Researcher: The target is a bacterial AlpA family transcriptional regulator, with this sequence: MNSEPWVTAEDVAQHLGVAKDTVYRWRERKALPAHRVGRLWKFQLSEVDDWVRSGGADEESTGPDKKEFSRR

The starting minibinder is: SPERFTILGEDAKKPKIEGDYFIYSVTVNGTTFTASIPINSDSTVVTQTGRVTYRREGETETKLYDYELTLYFDEDDENKFFFEIILTEVN

Backbone model:
């Protein structure tokens, strides 16, 4: 196998066991590897896995953040 | 020290059009936050800063906050977006 499929944010969410909105935020806030194709973002799971292994998904804090969730 | 917290959520509504901009509104606990993006933008995210009075759930008084609203547009549902609002109390 010499080519890796391009996957979507939904596929990354399922792969990592997180919500899709987390993938969007990690792309923007934590440099989760992504490649822009027009208006879409595409991913390679090997790059995502390497990013996880290097600590990319680790919680980073300059101070405590409190989170509240809107019910919609 | 000033209070700082984040509101996360999602919404599904069309933006209003004002001039050359799409205007998105997010309402949380009776407070409305807005963001604008040029109609011809190909951005998948928009960020807007501002200042708002806001009352946290469980509190009796509103307070003044600086905010940063970020919208993440869903690729699978053209009307859906996720939002992140960072609020920092103004002293």
């Amino acid at each position: 196998m010499n080519s890796e499929p391009w996957v979507t944010a939904e596929d990354v969410a399922q792969h990592l066991g997180v919500a899709k909105d987390t993938v969007y935020r990690w792309r923007e806030r934590k440099a989760l590897p992504a490649h822009r194709v027009g208006r879409l973002w595409k991913f390679q799971l090997s790059e995502v896995d390497d990013w996880v292994r290097s600590g990319g998904a680790d919680e980073e804090s300059t101070g405590p953040d409190k989170k509240e969730f809107s019910r919609r | 020290s000033p209070e700082r917290f984040t509101i996360l959520g999602e919404d599904a509504k069309k933006p209003k059009i004002e001039g050359d901009y799409f205007i998105y509104s997010v309402t949380v606990n009776g407070t409305t936050f807005t963001a604008s993006i040029p109609i011809n933008s190909d951005s998948t995210v928009v960020t807007q800063t501002g200042r708002v009075t806001y009352r946290r759930e469980g509190e009796t008084e509103t307070k003044l906050y600086d905010y940063e609203l970020t919208l993440y547009f869903d690729e699978d549902d053209e009307n859906k977006f996720f939002f992140e609002i960072i609020l920092t109390e103004v002293n």

Modeller: Every structure and outcome here reflects a computer prediction of the interface, not a laboratory measurement.

Researcher: Does Thr27Trp in the binder enhance binding?

Modeller: No, it sharply reduces predicted binding. Thr27, in strand 3, only grazes target Arg72, and with tryptophan there is no reliable bound arrangement. The large ring may be hard to accommodate. We keep the starting sequence as the working design.

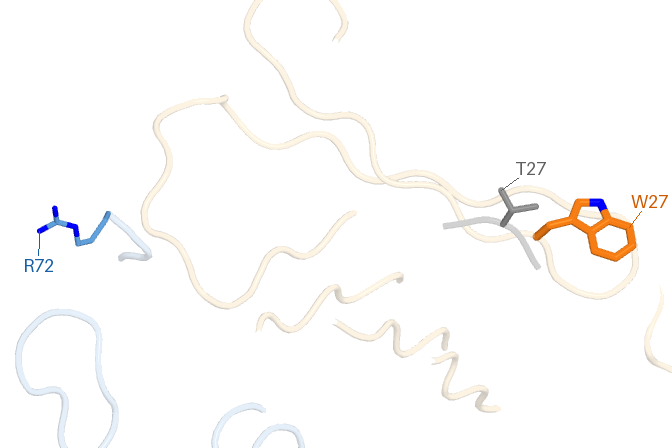
Binder Thr27Trp near target Arg72, with the old side chain gray, the new one orange and target residues blue. Throughout, dashed lines are the polar contacts of just the one model drawn; only those that persist from model to model count as bonds in the text.

Researcher: Does Glu10His cost us anything?

Modeller: Yes, predicted binding falls. Binder Glu10, in strand 1, has no consistent contact with the target, yet histidine leaves the docking uncertain. The contacts don't explain this. Glutamate stays.

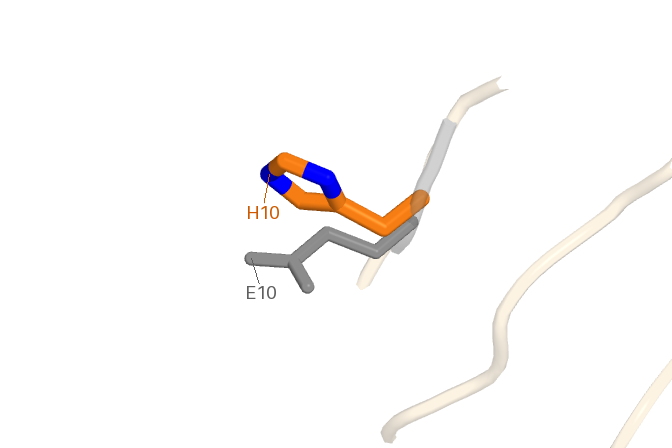
Binder Glu10His, with no target residue close enough to draw.

Researcher: Does Val28Leu represent an improvement?

Modeller: No, a large predicted regression. Val28, in strand 3, just brushes target Ser70, and the leucine variant finds no convincing placement. Perhaps the shorter, beta-branched valine suits the strand better. We keep it.

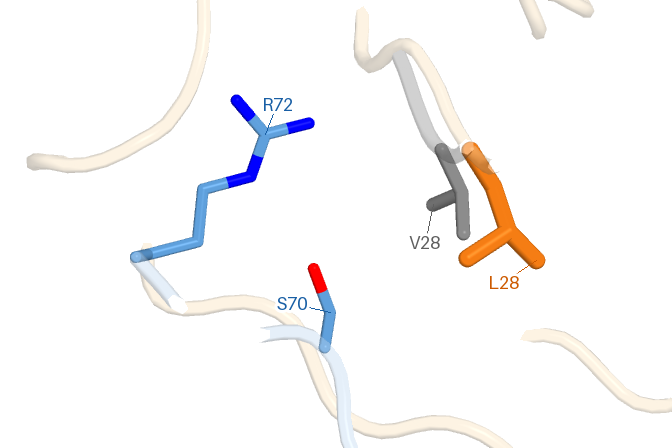
Binder Val28Leu overlaid on the earlier pose, near target Ser70 and Arg72.

Researcher: Can Tyr72Ser be regarded as beneficial?

Modeller: No, it is predicted to be highly detrimental. Tyr72, in strand 6, lies against the target's helical residues Tyr24, Arg25 and Glu28 and hydrogen-bonds to Arg29. With serine, the model cannot place the binder confidently. A hydroxyl alone probably cannot replace the ring's broad surface, so tyrosine remains.

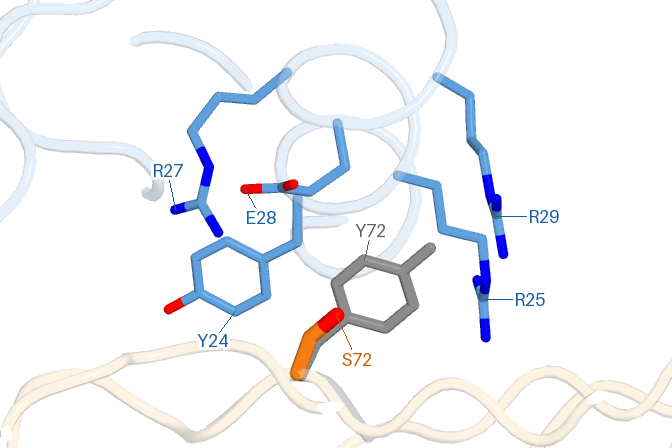
Binder Tyr72Ser overlaid on the earlier pose, beside target Tyr24, Arg25, Glu28 and Arg29.

Researcher: Which way does Val52Ala move binding?

Modeller: Upward: predicted binding improves. Neither valine nor alanine at this strand 5 position makes lasting contact with the target, so any effect is presumably indirect. Ala52 enters the working design.

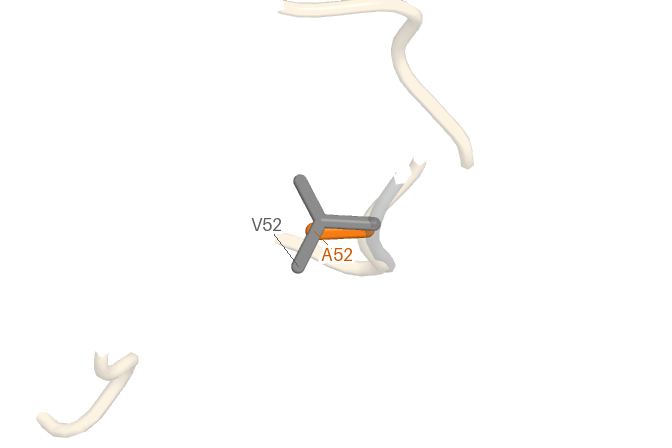
Binder Val52Ala, with no target residue within drawing range.

Researcher: Is Asp76Ser harmful or helpful?

Modeller: Very harmful, according to the prediction. Asp76, in a binder loop, forms a salt bridge with target Lys20. Uncharged serine cannot make that pairing, which may be why no dependable complex emerges. Aspartate stays.

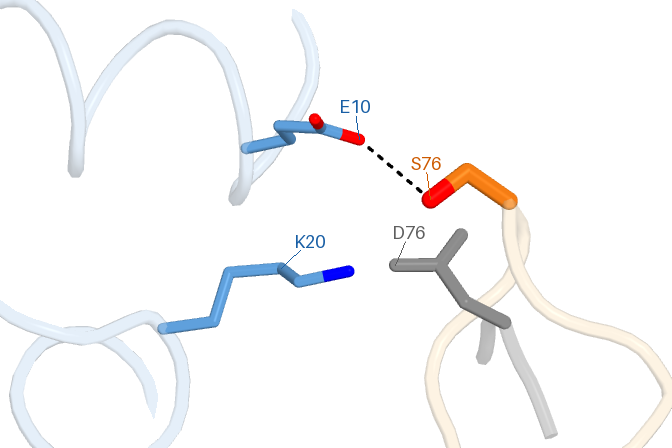
Binder Asp76Ser near target Glu10 and Lys20.

Researcher: Does Thr70Glu enhance binding?

Modeller: No, it greatly reduces modelled binding. Thr70, in strand 6, hydrogen-bonds to target Arg29, whereas the glutamate variant has no trustworthy pose. An acid might seem a natural partner for arginine, but binder Glu68 and Glu84 pair with Arg29 in the starting design, and target Glu28 is nearby. Another negative charge may crowd the site. We retain threonine.

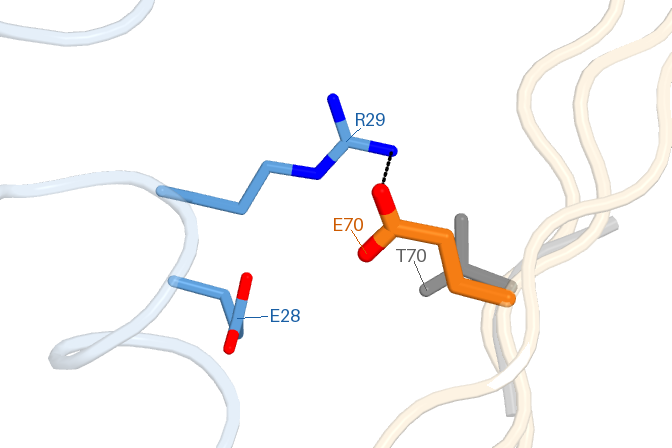
Binder Thr70Glu beside target Glu28 and Arg29.

Researcher: Does Asp74Glu cost us anything?

Modeller: Yes, much of the predicted binding is lost. Asp74, in the same loop as Asp76, makes a salt bridge with target Lys20 and a hydrogen bond to Tyr24. Glutamate preserves the charge, yet docking becomes unreliable. Its extra methylene probably puts the carboxylate out of position, so aspartate stays.

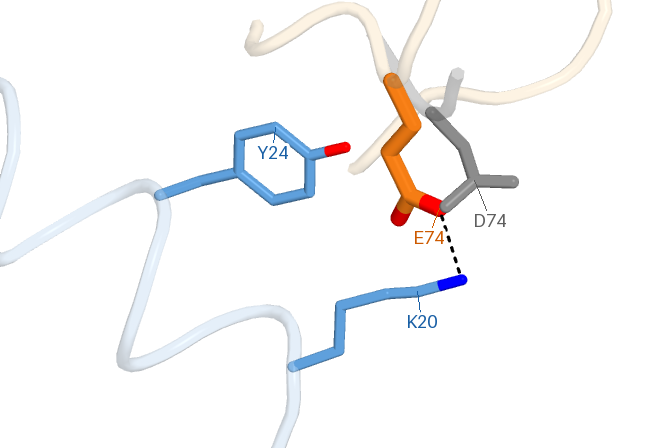
Binder Asp74Glu beside target Lys20 and Tyr24.

Researcher: Is Phe82Tyr an improvement?

Modeller: No, a predicted regression. Phe82, in strand 7, rests against target Lys20, Asp21 and Tyr24. Tyrosine holds the latter two but loses Lys20, and its hydroxyl gains no hydrogen bond to the target. The plain ring seems to fit better, and we keep it.

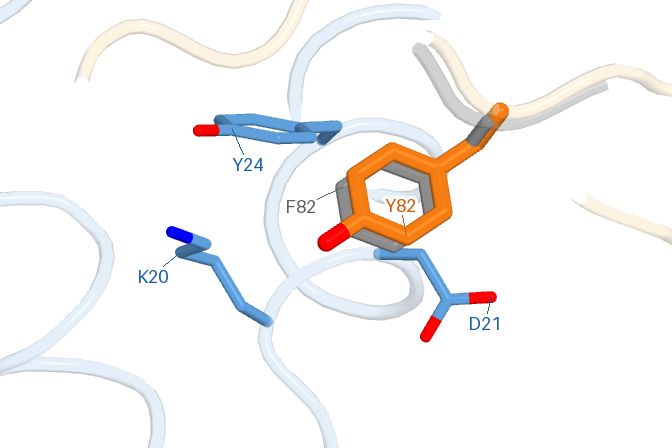
Binder Phe82Tyr with target Lys20, Asp21 and Tyr24.

Researcher: Is Ile37Thr beneficial for engaging the target?

Modeller: Yes, it is predicted to be beneficial. This strand 4 position makes no steady contact before or after, so the interface offers no explanation. Threonine is more polar but shares isoleucine's strand-friendly branching. Thr37 joins Ala52 in the working design.

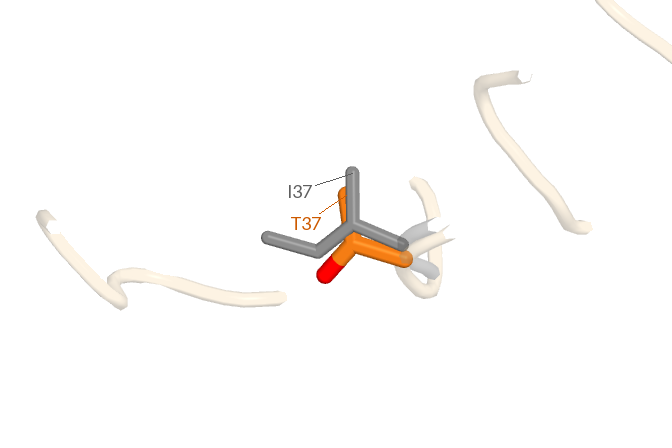
Binder Ile37Thr, with no target residue near enough to show.

Researcher: In which direction does Tyr72Lys take binding?

Modeller: Downward: computed binding deteriorates steeply. The tyrosine still covers target Tyr24, Arg25 and Glu28, while lysine yields no credible complex. Its positive charge may be unwelcome near target Arg25 and Arg29, but since serine also fares badly, losing the ring is the likelier common cause. Tyr72 stays.

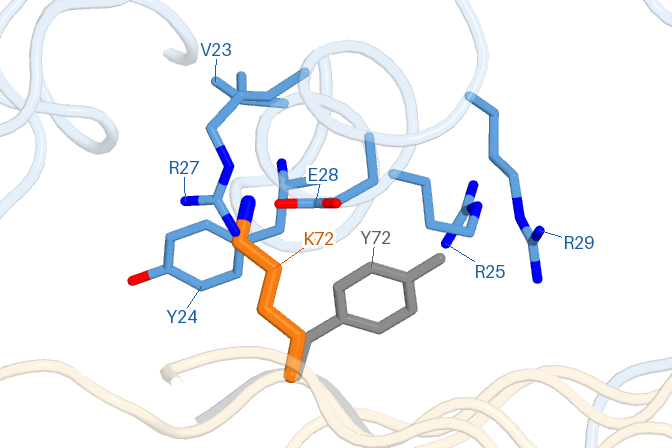
Binder Tyr72Lys overlaid on the earlier pose, near target Tyr24, Arg25, Glu28 and Arg29.

Researcher: Is Asp76Asn harmful or helpful?

Modeller: Very harmful, the model suggests. Asparagine removes the like-charge encounter with target Glu10, which it merely skims, but also the salt bridge to Lys20. Neighbouring binder Glu75 loses its contacts with target Leu40 and Trp41, although binder Asp42 gains one with Arg39. Together with the serine result, this suggests the charge helps anchor the loop. We keep aspartate.

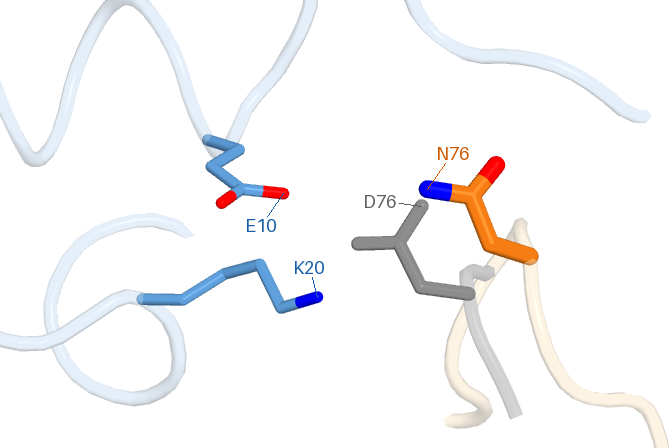
Binder Asp76Asn near target Glu10 and Lys20.

Researcher: Does Phe22Glu enhance binding?

Modeller: Yes, it enhances predicted binding. Neither residue at this strand 3 position touches the target consistently. Extra negative charge could complement the target's many basic residues, but no direct contact supports that idea. The working design now carries Glu22 as well.

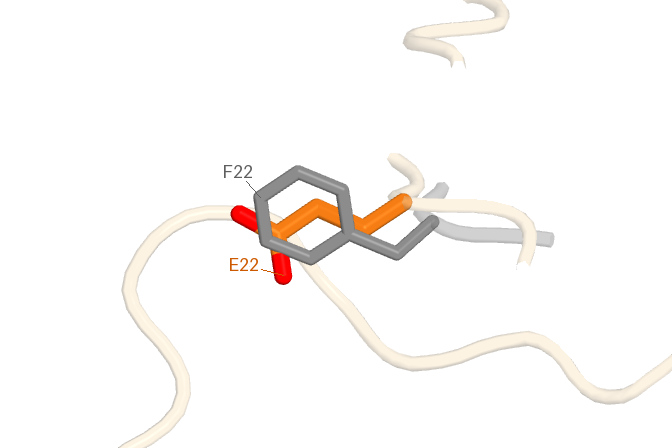
Binder Phe22Glu, with no target residue close enough to appear.

Researcher: Does Thr6Ala cost us anything?

Modeller: No cost; predicted binding holds about level. Thr6, in strand 1, makes a backbone-to-backbone hydrogen bond with target Glu68. Alanine preserves it, adds another with Lys66 and touches Pro64. Binder Arg4 also gains a backbone bond with target Asp65, and binder Asp11 a salt bridge with Arg72. These additions bring no clear advantage, so the working design keeps threonine.

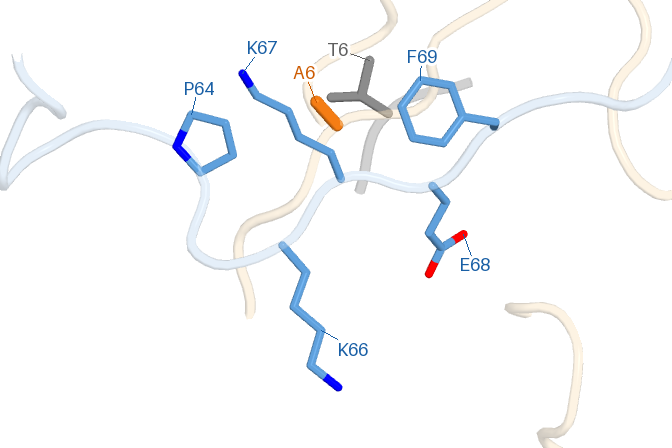
Binder Thr6Ala alongside target Pro64, Lys66 and Glu68.

Researcher: Does Glu75Leu represent an improvement?

Modeller: No, a major regression in the prediction. Glu75, in the acidic loop, leans on target Leu40, bonds through its backbone to Tyr24, and hydrogen-bonds to the backbone of Trp41. Leucine retains the first two and packs against Trp41, but its side chain cannot accept a hydrogen bond. That loss probably matters.

Elsewhere, binder Tyr72 and Asp74 regain hydrogen bonds to the target and Asp76 moves clear of target Glu10, but binder Lys80 approaches the like-charged target Lys20. Glutamate stays.

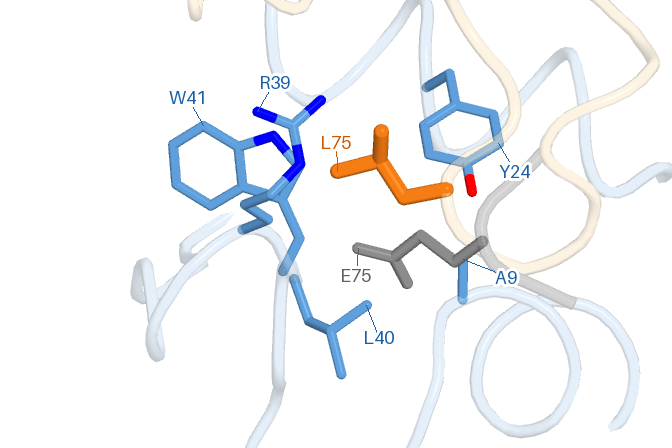
Binder Glu75Leu with target Tyr24, Leu40 and Trp41.

Researcher: Can Leu8Asp be regarded as beneficial?

Modeller: No, it is predicted to be detrimental. Leu8, in strand 1, nestles against target Arg25 and Phe69 and shares a backbone hydrogen bond with Ser70. Aspartate is left with only a glancing contact to Arg25. The binder shifts, and its Arg56 loses a salt bridge with target Glu68, though its Asp74 regains the bond to Tyr24. This spot appears to need nonpolar packing despite the nearby arginine, so leucine remains.

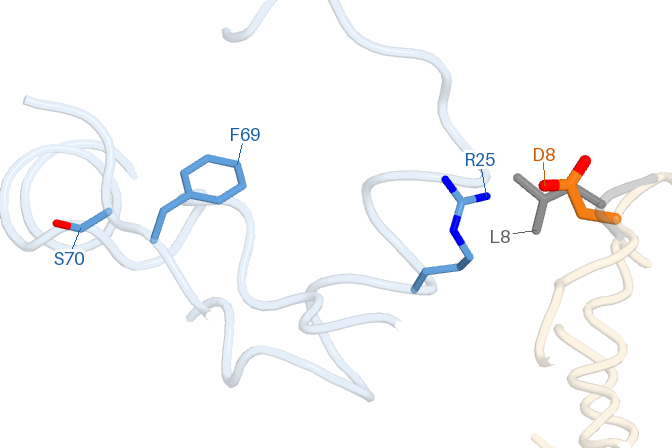
Binder Leu8Asp near target Arg25, Phe69 and Ser70.

Researcher: Which way does binding go with Glu75Met?

Modeller: Downward: predicted binding deteriorates badly, and no well-defined complex remains. Methionine approximates glutamate's reach but, like leucine, lacks the carboxylate that bonds to the backbone of target Trp41. Both results suggest that hydrophobic contact is no substitute. We keep Glu75.

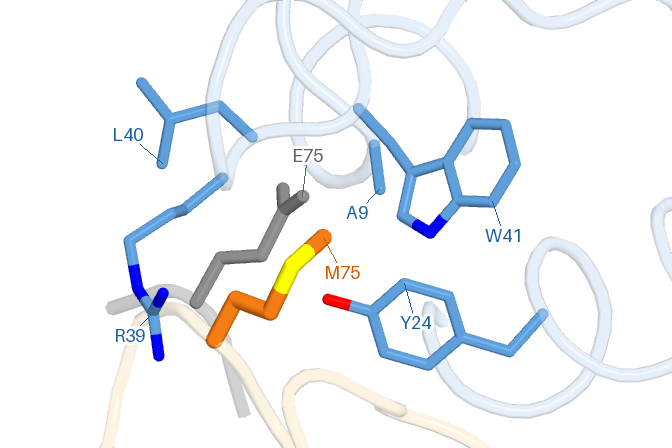
Binder Glu75Met near target Tyr24, Leu40 and Trp41.

Researcher: Is Thr6Ser harmful or helpful?

Modeller: Neither, as far as the prediction shows. Like alanine, serine keeps the backbone bond with target Glu68, adds one with Lys66 and contacts Pro64. The position seems to work through its main chain, which all three residues supply. Threonine stays.

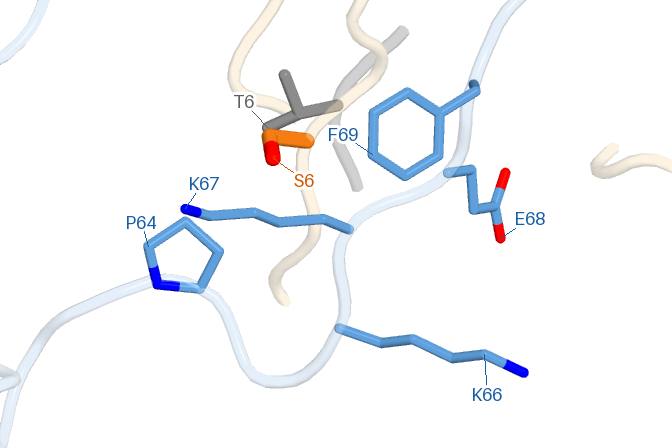
Binder Thr6Ser alongside target Pro64, Lys66 and Glu68.

Researcher: Which design is best overall?

Modeller: The one carrying Val52Ala, Ile37Thr and Phe22Glu. It has a confidently modelled interface and is predicted to bind far better than the start, although none of these positions steadily contacts the target. Its sequence is: SPERFTILGEDAKKPKIEGDYEIYSVTVNGTTFTASTPINSDSTVVTQTGRATYRREGETETKLYDYELTLYFDEDDENKFFFEIILTEVN

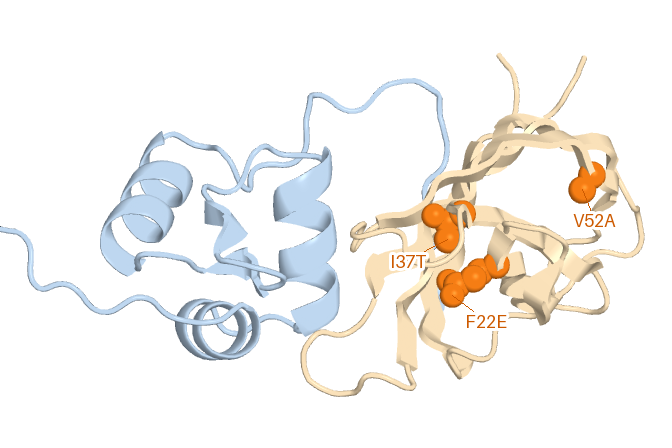
The final complex, with the target pale blue, the binder pale orange and the changed side chains as orange spheres.

Researcher: What does this target want from a binder?

Modeller: The predictions favor aromatic rings against the target's helical face: tyrosine at binder position 72, over Tyr24, Arg25 and Glu28, and phenylalanine at 82, over Lys20, Asp21 and Tyr24. They favor an acidic loop, with aspartates at 74 and 76 pairing with target Lys20 and glutamate at 75 reaching the backbone of Trp41. Target Arg29 is met by a small polar residue, binder Thr70, along with binder Glu68 and Glu84.

Along the target's tail, they favor nonpolar Leu8 against Phe69 and backbone pairing at binder position 6, where threonine, alanine and serine all serve.

They disfavor removing the ring at 72 or adding a hydroxyl at 82, neutralizing 75 or 76, lengthening 74, and placing acids at 8 or 70. Even at the margins, extra bulk at 27 or 28 and histidine at 10 fare poorly. The predicted gains come from preserving the contacting side chains and using smaller or more polar residues at positions away from direct contact.